Side-chain changes in an antibody Fv against an ArsR family regulator

The surface this Fv covers combines helices, strands and a loop that carries a glutamate. It belongs to a bacterial helix-turn-helix transcriptional regulator of the ArsR family. All structures and binding outcomes here are computed predictions, and none comes from an experiment.

Target sequence: MDFDKTKNYAREAEILKALGHPVRLKIVAGLLSETCNVKKIWECLELPQATVSQHLALLKSKGIIEGHRTGVEVFYTVISDDARRIVQAVFQLSNPL

Starting Fv: VH: QVQLVQSGAEVKKPGSSVKVSCKASGYSFIVASYHWVRQAPGQGLEWMGWILPLFDFAQYNEKFKGRVTITADKSTSTAYMELSSLRSEDTAVYYCARNFLDEIYWGQGTTVTVSS VL: DIQMTQSPSSLSASVGDRVTITCKASQNIIRYLAWYQQKPGKAPKSLISSASTLQSGVPSRFSGSGSGTDFTLTISSLQPEDFATYFCQQRLDPPYTFGQGTKVEIK

Here is the predicted structure of the unmutated complex.
């Protein structure tokens, strides 16, 4: 396996760092199963609103998720293909066939 | 390959309860969502509720509020749906369905017949 | 609750025909729509997710389009095995409601 020596891999590293937190990994995995609004994410995780909002803001700032307004609610989706593939690989390894 | 195997057919009396199982194999259980959908004879599909085992979080169609309970057993990779206070109009085929990474797989269905 | 309305309720078509089924949501569901095929006595089979994504193992004659409130399932060249009832489902916000179904009969 050869690394591309002309690339710095900074974007890939930032995605891995963002996903390398148990709460953020759970958020992204859950969003790949179903869309959730902010309130549902608080309920699912049983965490304070401010804590969840900080994790969502980080994921948004790294281009992993995007918010969509529908009426008065914002729904989040995963928009990073790299994040999708990383999450798939992580859960493939933790439940091998 | 994802496979969902449901428990066998049941015949129940009105007022009783039924608990249907849905055993998942072939992929990680905890990250997928598991939905329960029923279909009365000659009728369309009706969503009953879902669970995401990763969060131990369930939501229900308010039509069934107070009568349906959806749970998951992570150690056996099995989702359950229990419907209480059964009525004749609850006679239907009950399906589980799994969603992860925008891929949706269905169980074979479980026929529940409610009759006196 | 988001209501899903399919049209037509039924249709008859010949092998080789282009068949179009529509699904209308009572409010914006973005692209969170799935299409299913169900044959008598069988479980539903997933065809399309996220409005246009073809599910694994589904023939390429099936395609989906649309966003917002108006969605379309197309079978580009109808085959005898496509005789079935087709359902749409919105997957944005629970309850994740289904359309009433469209029965496709082969002439």
């Amino acid at each position: 396996m050869d690394f591309d020596k002309t690339k710095n891999y900074a974007r890939e590293a930032e995605i891995l760092k963002a996903l390398g937190h148990p709460v953020r990994l759970k958020i992204v995995a859950g969003l790949l199963s179903e869309t959730c609004n902010v309130k549902k994410i608080w309920e699912c995780l049983e965490l304070p609103q401010a804590t969840v909002s900080q994790h969502l803001a980080l994921l948004k700032s790294k281009g992993i998720i995007e918010g969509h307004r529908t009426g008065v609610e914002v729904f989040y989706t995963v928009i990073s293909d790299d994040a999708r593939r990383i999450v798939q690989a992580v859960f493939q390894l933790s439940n091998p066939l | 390959q994802v496979q969902l195997v449901q428990s066998g057919a049941e015949v129940k009396k009105p007022g009783s309860s039924v608990k249907v199982s849905c055993k998942a194999s072939g992929y990680s259980f905890i990250v997928a969502s598991y939905h329960w959908v029923r279909q009365a004879p000659g009728q369309g599909l009706e969503w009953m509720g879902w669970i995401l085992p990763l969060f131990d979080f369930a939501q229900y169609n308010e039509k069934f509020k107070g009568r349906v309970t959806i749970t998951a057993d992570k150690s056996t990779s099995t989702a359950y749906m229990e419907l209480s206070s059964l009525r004749s109009e609850d006679t239907a085929v009950y399906y589980c369905a799994r969603n992860f990474l925008d891929e949706i797989y269905w169980g074979q269905g479980t026929t529940v017949t409610v009759s006196s | 609750d988001i209501q899903m309305t399919q049209s037509p309720s039924s249709l008859s078509a010949s092998v080789g025909d282009r068949v179009t089924i529509t699904c209308k949501a009572s409010q914006n569901i973005i692209r969170y729509l799935a299409w299913y095929q169900q044959k008598p006595g069988k479980a539903p089979k997933s065809l399309i997710s996220s409005a246009s994504t073809l599910q694994s193992g589904v023939p390429s004659r099936f395609s989906g389009s649309g966003s917002g409130t108006d969605f379309t399932l197309t079978i580009s060249s109808l085959q005898p095995e496509d005789f079935a009832t087709y359902f749409c489902q919105q997957r944005l916000d629970p309850p994740y409601t289904f359309g009433q179904g469209t029965k496709v009969e082969i002439k």

Numbering is sequential along each chain, and binder residues carry VH or VL. Each round is compared with the parent sequence, meaning the best design up to that point.

For round 1, consider VH S28D with VH L101Y. Predicted affinity rises relative to the parent sequence. In CDR-H3, the tyrosine keeps the leucine's backbone hydrogen bond and packing with target L32, but lies against target D81 and R84 instead of Q88. A ring with a polar tip plausibly suits this mix of hydrophobic and charged neighbours. In CDR-H1, VH 28 leaves target N95 and only grazes Q88. Either change could be responsible, and both carry forward.

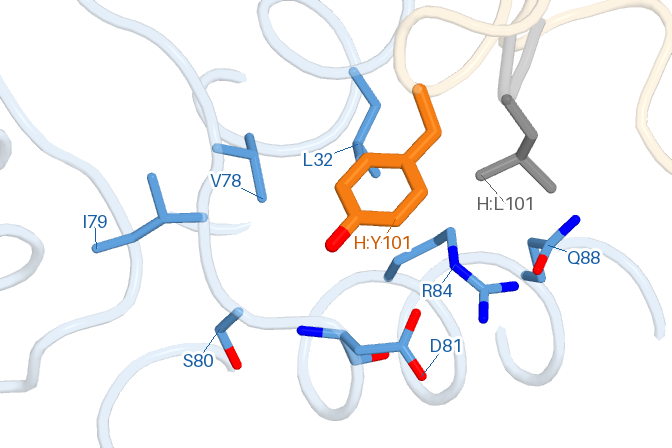
VH L101Y near target L32, D81, R84 and Q88, with the old side chain gray, the new one orange and target residues blue. The close-ups each come from a single predicted structure, whose polar contacts are dashed; a bond that most other predictions lack is treated as absent in the text.

Round 2 pairs VL L92R with VL Y96W, and the predicted verdict is strongly destabilizing for binding. In the parent's CDR-L3, VL L92 rests on target F75, while VL Y96 brushes target E34 and T35. The variant cannot be placed reliably, so there are no new contacts to explain the drop. The pair is discarded.

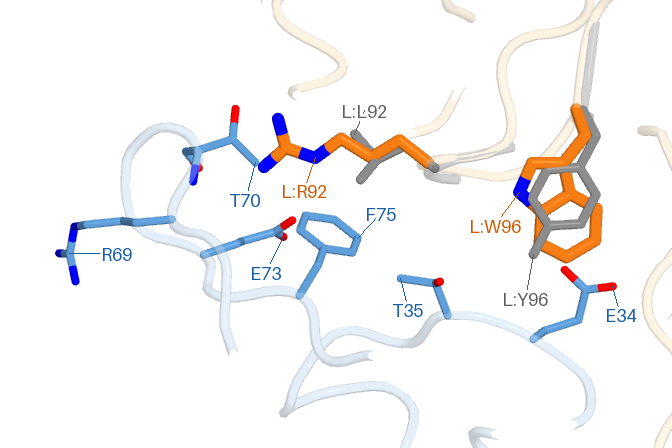
VL L92R and VL Y96W laid onto the parent's pose, near target E34, T35, E73 and F75.

Round 3 combines VH W50Y, VH F57K and VL L92R, and the binding outlook is likely positive. Each position keeps its partner: VH 50 has target E34, VH 57 has target C44, and VL 92 has target F75. The long carbon stems of lysine and arginine can presumably stand in for hydrophobic side chains. VL Y32 also gains contact with target F75, though little else accounts for the improvement. All three changes stay.

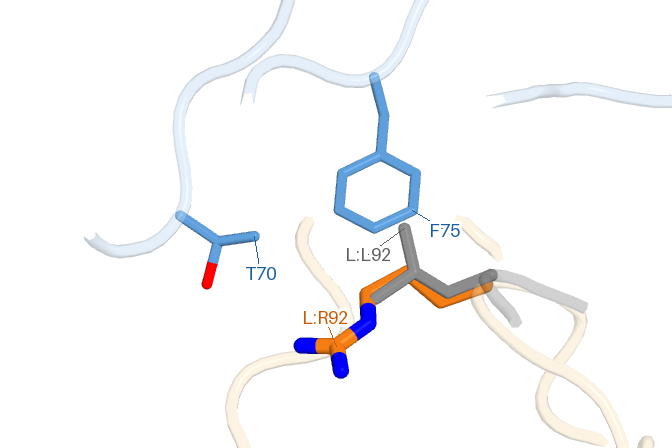
VL L92R beside target T70 and F75.

In round 4, the variant with VH F55T and VL I30S is predicted to bind far less avidly than the parent sequence. VH F55 in CDR-H2 covers target G30 and C44, and VL I30 in CDR-L1 sits against target H68 and T70. With small polar residues at both sites, no dependable binding mode emerges, perhaps because too much nonpolar contact is gone. The parent stands.

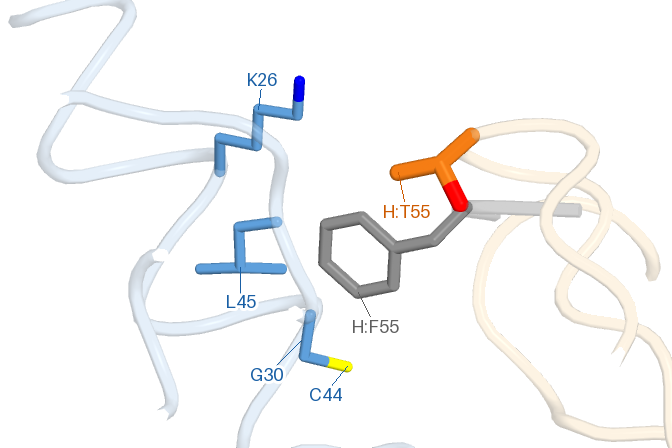
VH F55T with target K26, G30, C44 and L45.

Round 5 brings VH N99S and VL Y96W, and computed affinity improves. The serine keeps the hydrogen bond to target E34 but gives up the one to the backbone of target S33. The tryptophan turns a glancing touch on target T35 into real packing. Target E34 loses its hydrogen bonds to VH S33 and VH H35 and gains one to the backbone of VH D102. Both changes are kept. The parent now holds both changes from round 2, so their effect appears to depend on the surrounding sequence.

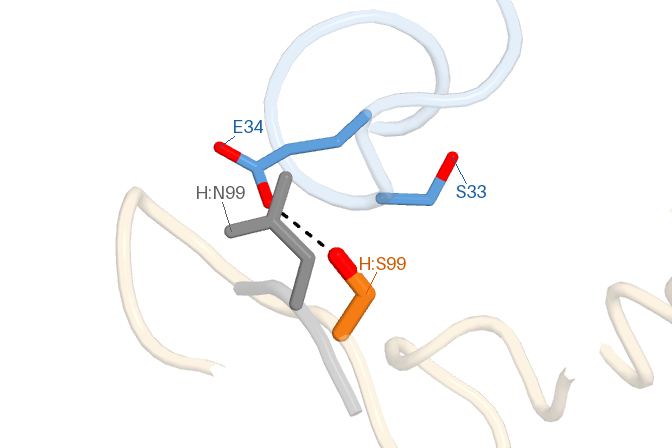
VH N99S next to target S33 and E34.

With VH I30S and VL D93S in round 6, modelled engagement of the target wanes sharply. The isoleucine lies against target F91, which serine scarcely reaches. The aspartate hydrogen-bonds to the backbone of target K39, whereas its replacement finds no lasting partner. A new salt bridge from VL R92 to target E73 apparently cannot compensate, and neither change is kept.

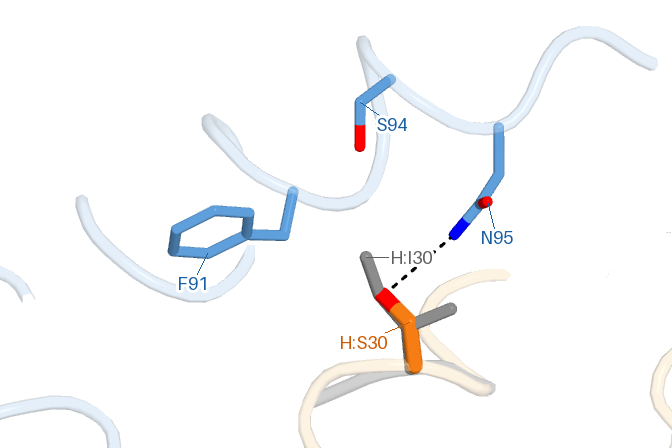
VH I30S near target F91, S94 and N95.

For round 7, consider VH Y27N, VL Y32F and VL P94H. Predicted affinity goes up. VH 27 trades a faint contact with target L97 for packing and a hydrogen bond with target Q92, a natural pairing of amides. VL 32 loses its hydroxyl and its hydrogen bond to target T77, but the ring now nestles among target N37, F75 and T77. VL H94, whose predecessor only skims target V38, takes over from VL W96 on target T35. The credit cannot be divided, and all three enter the parent sequence.

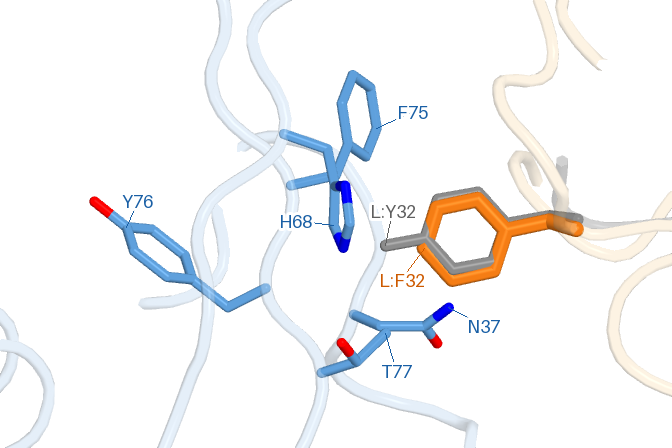
VL Y32F among target N37, F75 and T77.

Round 8 makes VL I30L, VL F32L and VL R92L, which are computed to be strongly destabilizing for binding. VL L30 holds target H68 and T70 but loses F75. VL L32 abandons the ring's contacts and merely grazes target T35. VL L92 stays on target F75 and removes a positive charge near target K39, but any relief seems outweighed by poorer coverage of the strands. The set is dropped.

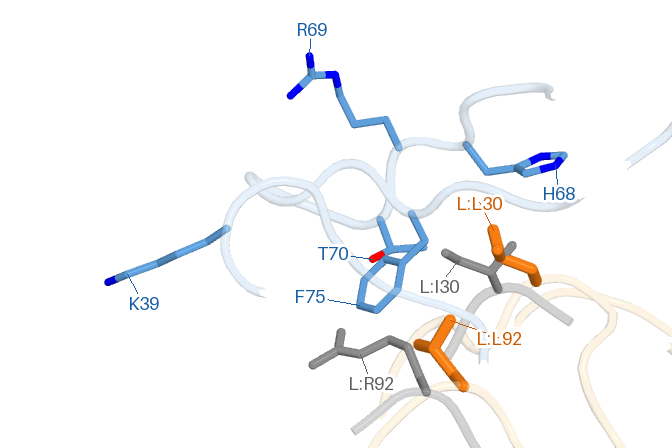
VL I30L and VL R92L with target K39, H68, T70 and F75.

For round 9's VH S33L, VH L54V and VL I30Q, the predicted binding outlook is strongly negative. In the parent, VH S33 hydrogen-bonds to the backbone of target S33, VH L54 leans on target F91, and VL I30 spans target H68, T70 and F75. The variant has no trustworthy placement. Leucine cannot make a side-chain hydrogen bond, valine is shorter and glutamine is polar, so any of them could contribute. None is retained.

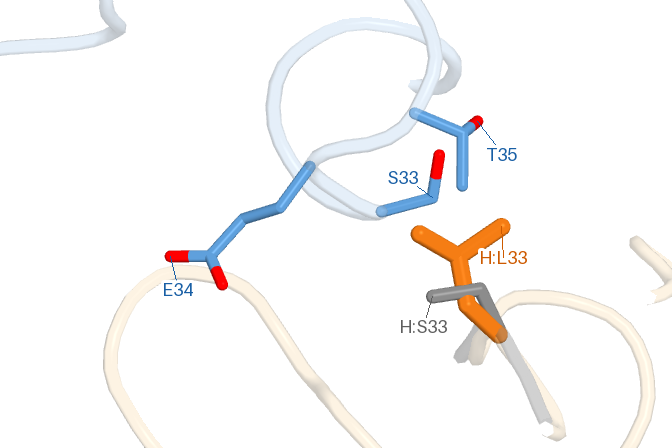
VH S33L laid onto the parent's pose, beside target S33, E34 and T35.

The round 10 variant, VH S33Q with VL I30N, is expected to bind much less avidly than the parent sequence. Its position on the target is again uncertain, this time with VH L54 intact. Glutamine can hydrogen-bond but may be too long for the space by target S33, and asparagine may cover target F75 poorly. The parent is unchanged.

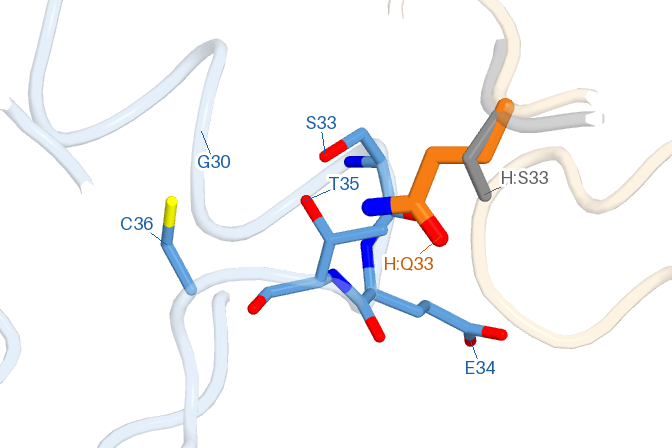
VH S33Q superimposed on the parent's pose, near target G30, S33, E34 and T35.

Round 11 introduces VH Y101L and VL F32I, and predicted affinity worsens greatly. The leucine keeps its backbone bond and packing with target L32 but exchanges target V78 and R84 for Q88. The isoleucine makes no stable contact where phenylalanine meets target N37, F75 and T77. Together with round 8, this suggests that a branched aliphatic residue cannot replace the ring at VL 32. Both changes are set aside.

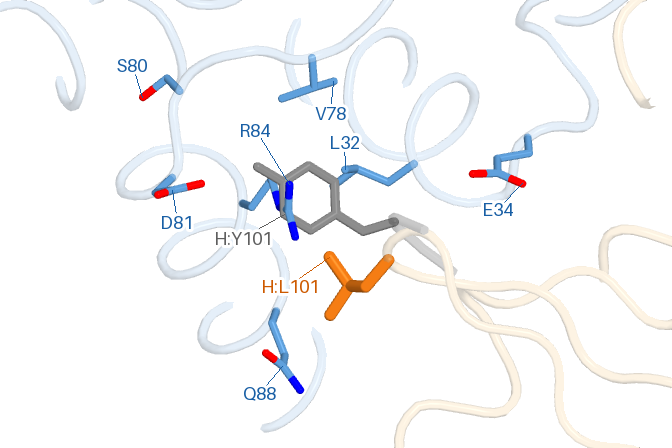
VH Y101L with target L32, V78, R84 and Q88.

With VH K57S, VH S99T and VH D102V in round 12, modelled engagement weakens, though less severely. Serine at VH 57 forfeits the lysine's packing on target C44 and its salt bridge to target E46. VH T99 bonds to the backbone of target S33 instead of to target E34. VH V102 removes a negative charge near that glutamate but also loses the backbone hydrogen bond to it. The lost polar contacts may explain the decline, and the parent stays.

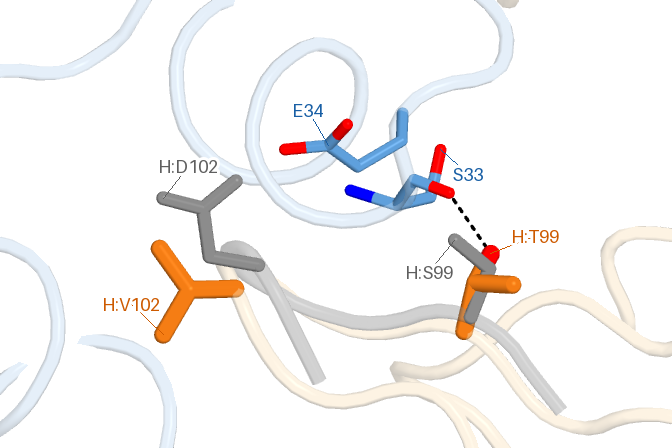
VH S99T and VH D102V beside target S33 and E34.

For round 13, consider VH S33N with VH L54G. Predicted affinity falls steeply, and no convincing complex forms. Glycine has no side chain to lay against target F91, while asparagine adds bulk where serine meets the backbone of target S33. Either could be the cause, and neither carries forward.

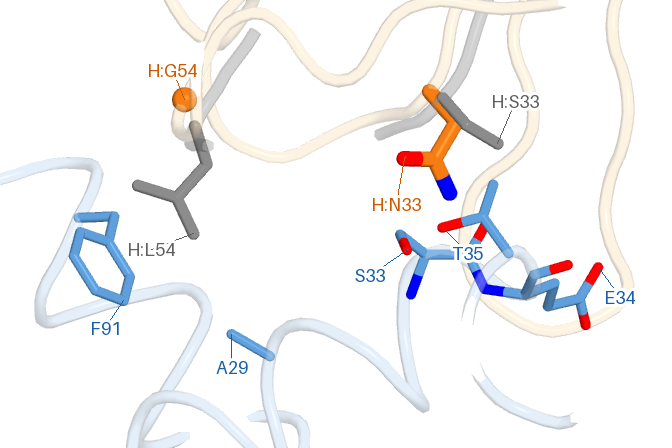
VH S33N and VH L54G laid onto the parent's pose, near target S33, E34 and F91.

Round 14 combines VH N27E, VH S33R and VH Y101R, and the computed verdict is heavily destabilizing for binding. Charges replace the neutral residues that meet target Q92, target S33 and the target L32, V78 and R84 patch, respectively. Arginine at VH 101 might repel target R84, but without a reliable bound structure that is only an inference. The parent is retained.

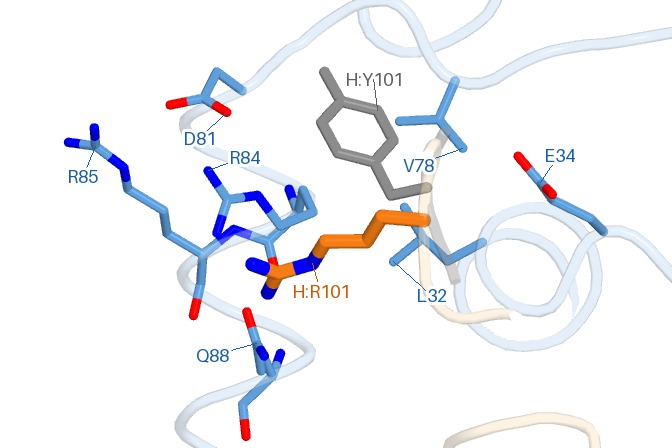
VH Y101R overlaid on the parent's pose, with target L32, V78, D81 and R84.

Round 15 tries VH F55I with VH F100H, and the modelled outlook is very negative. In the parent, VH F55 spreads across target K26, A29, G30 and L45, and VH F100 lies on target L32, R84 and Q88. The variant finds no clear way to bind, possibly because isoleucine lacks a flat face and histidine is smaller and more polar. Both phenylalanines remain.

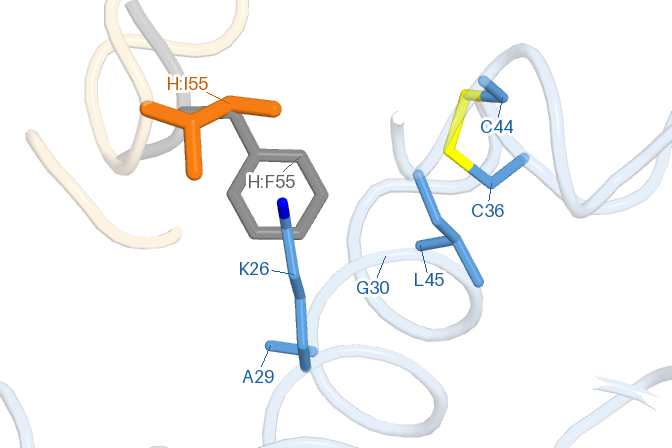
VH F55I laid onto the parent's pose, among target K26, A29, G30 and L45.

In round 16, the variant with VH Y50L, VH Y101R and VL R91H is predicted to bind far less avidly. It removes the rings that meet target T35 and target L32, along with the arginine that forms a salt bridge to target E34. Histidine, being shorter and mostly neutral, is unlikely to keep that bridge, although the variant's placement is too uncertain to tell. The changes are rejected.

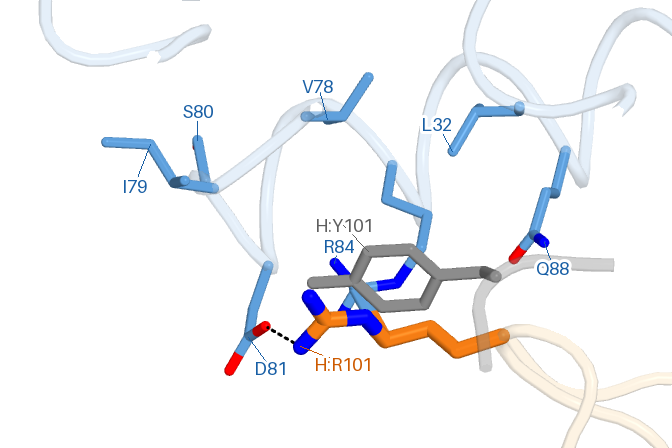
VH Y101R near target L32, V78, D81 and R84.

Round 17 brings VH F55Y and VH F100W, and computed affinity worsens considerably. The tyrosine adds a hydrogen bond to the backbone of target K26 but loses A29. The tryptophan keeps target L32 and Q88 but loses R84. Elsewhere, the hydrogen bonds from VH N27 to target Q92 and from VH D102 to target E34 disappear, suggesting that larger rings disturb the wider fit. Neither change is adopted.

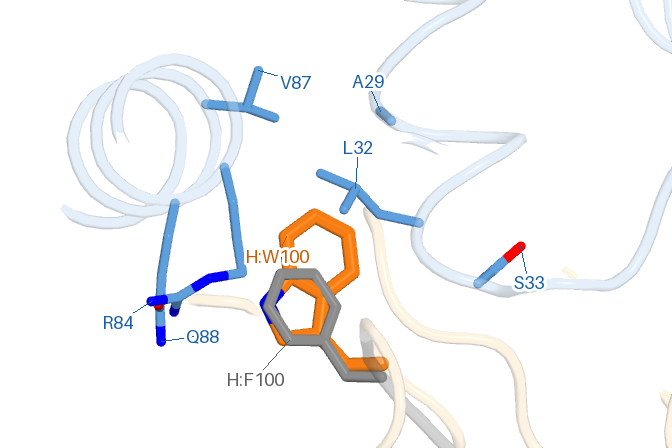
VH F100W with target L32, R84 and Q88.

The best design overall is the one from round 7, which has a confidently modelled interface and is predicted to bind far better than the start. It carries VH Y27N, S28D, W50Y, F57K, N99S and L101Y, plus VL Y32F, L92R, P94H and Y96W.

Final Fv: VH: QVQLVQSGAEVKKPGSSVKVSCKASGNDFIVASYHWVRQAPGQGLEWMGYILPLFDKAQYNEKFKGRVTITADKSTSTAYMELSSLRSEDTAVYYCARSFYDEIYWGQGTTVTVSS VL: DIQMTQSPSSLSASVGDRVTITCKASQNIIRFLAWYQQKPGKAPKSLISSASTLQSGVPSRFSGSGSGTDFTLTISSLQPEDFATYFCQQRRDHPWTFGQGTKVEIK

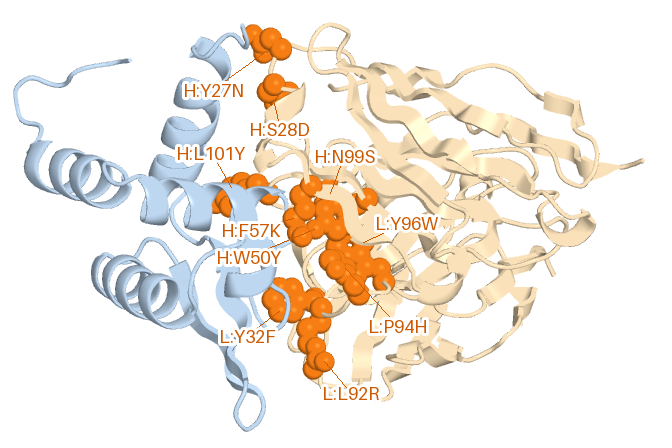
The final complex, with the target pale blue, the binder pale orange and side chains that differ from the start as orange spheres.

So what does this target want? Every round changes several residues, so preferences at single positions are inferences. On the helices, the predictions favor closely fitted rings: phenylalanine at VH 55 over target A29 and G30, and phenylalanine at VH 100 with tyrosine at VH 101 around target L32 and R84. They also favor aliphatic residues at VH 30, 31 and 54 against target F91. On the strands, they favor isoleucine at VL 30 and a ring at VL 32, both meeting target F75.

At the loop, the predictions favor small polar residues and a complementary charge. Serine at VH 33 bonds to the backbone of target S33, while serine at VH 99, the backbone of VH 102 and arginine at VL 91 hold target E34. Around the edge, VH N27, D28 and K57 pair with target Q92, Q88 and E46. The changes to avoid, by these predictions, are enlarging VH 33, resizing the rings at VH 55 and 100, putting leucine or arginine at VH 101, making VL 32 aliphatic, and trading the hydrophobic contacts on target F75 and F91 for small or polar side chains.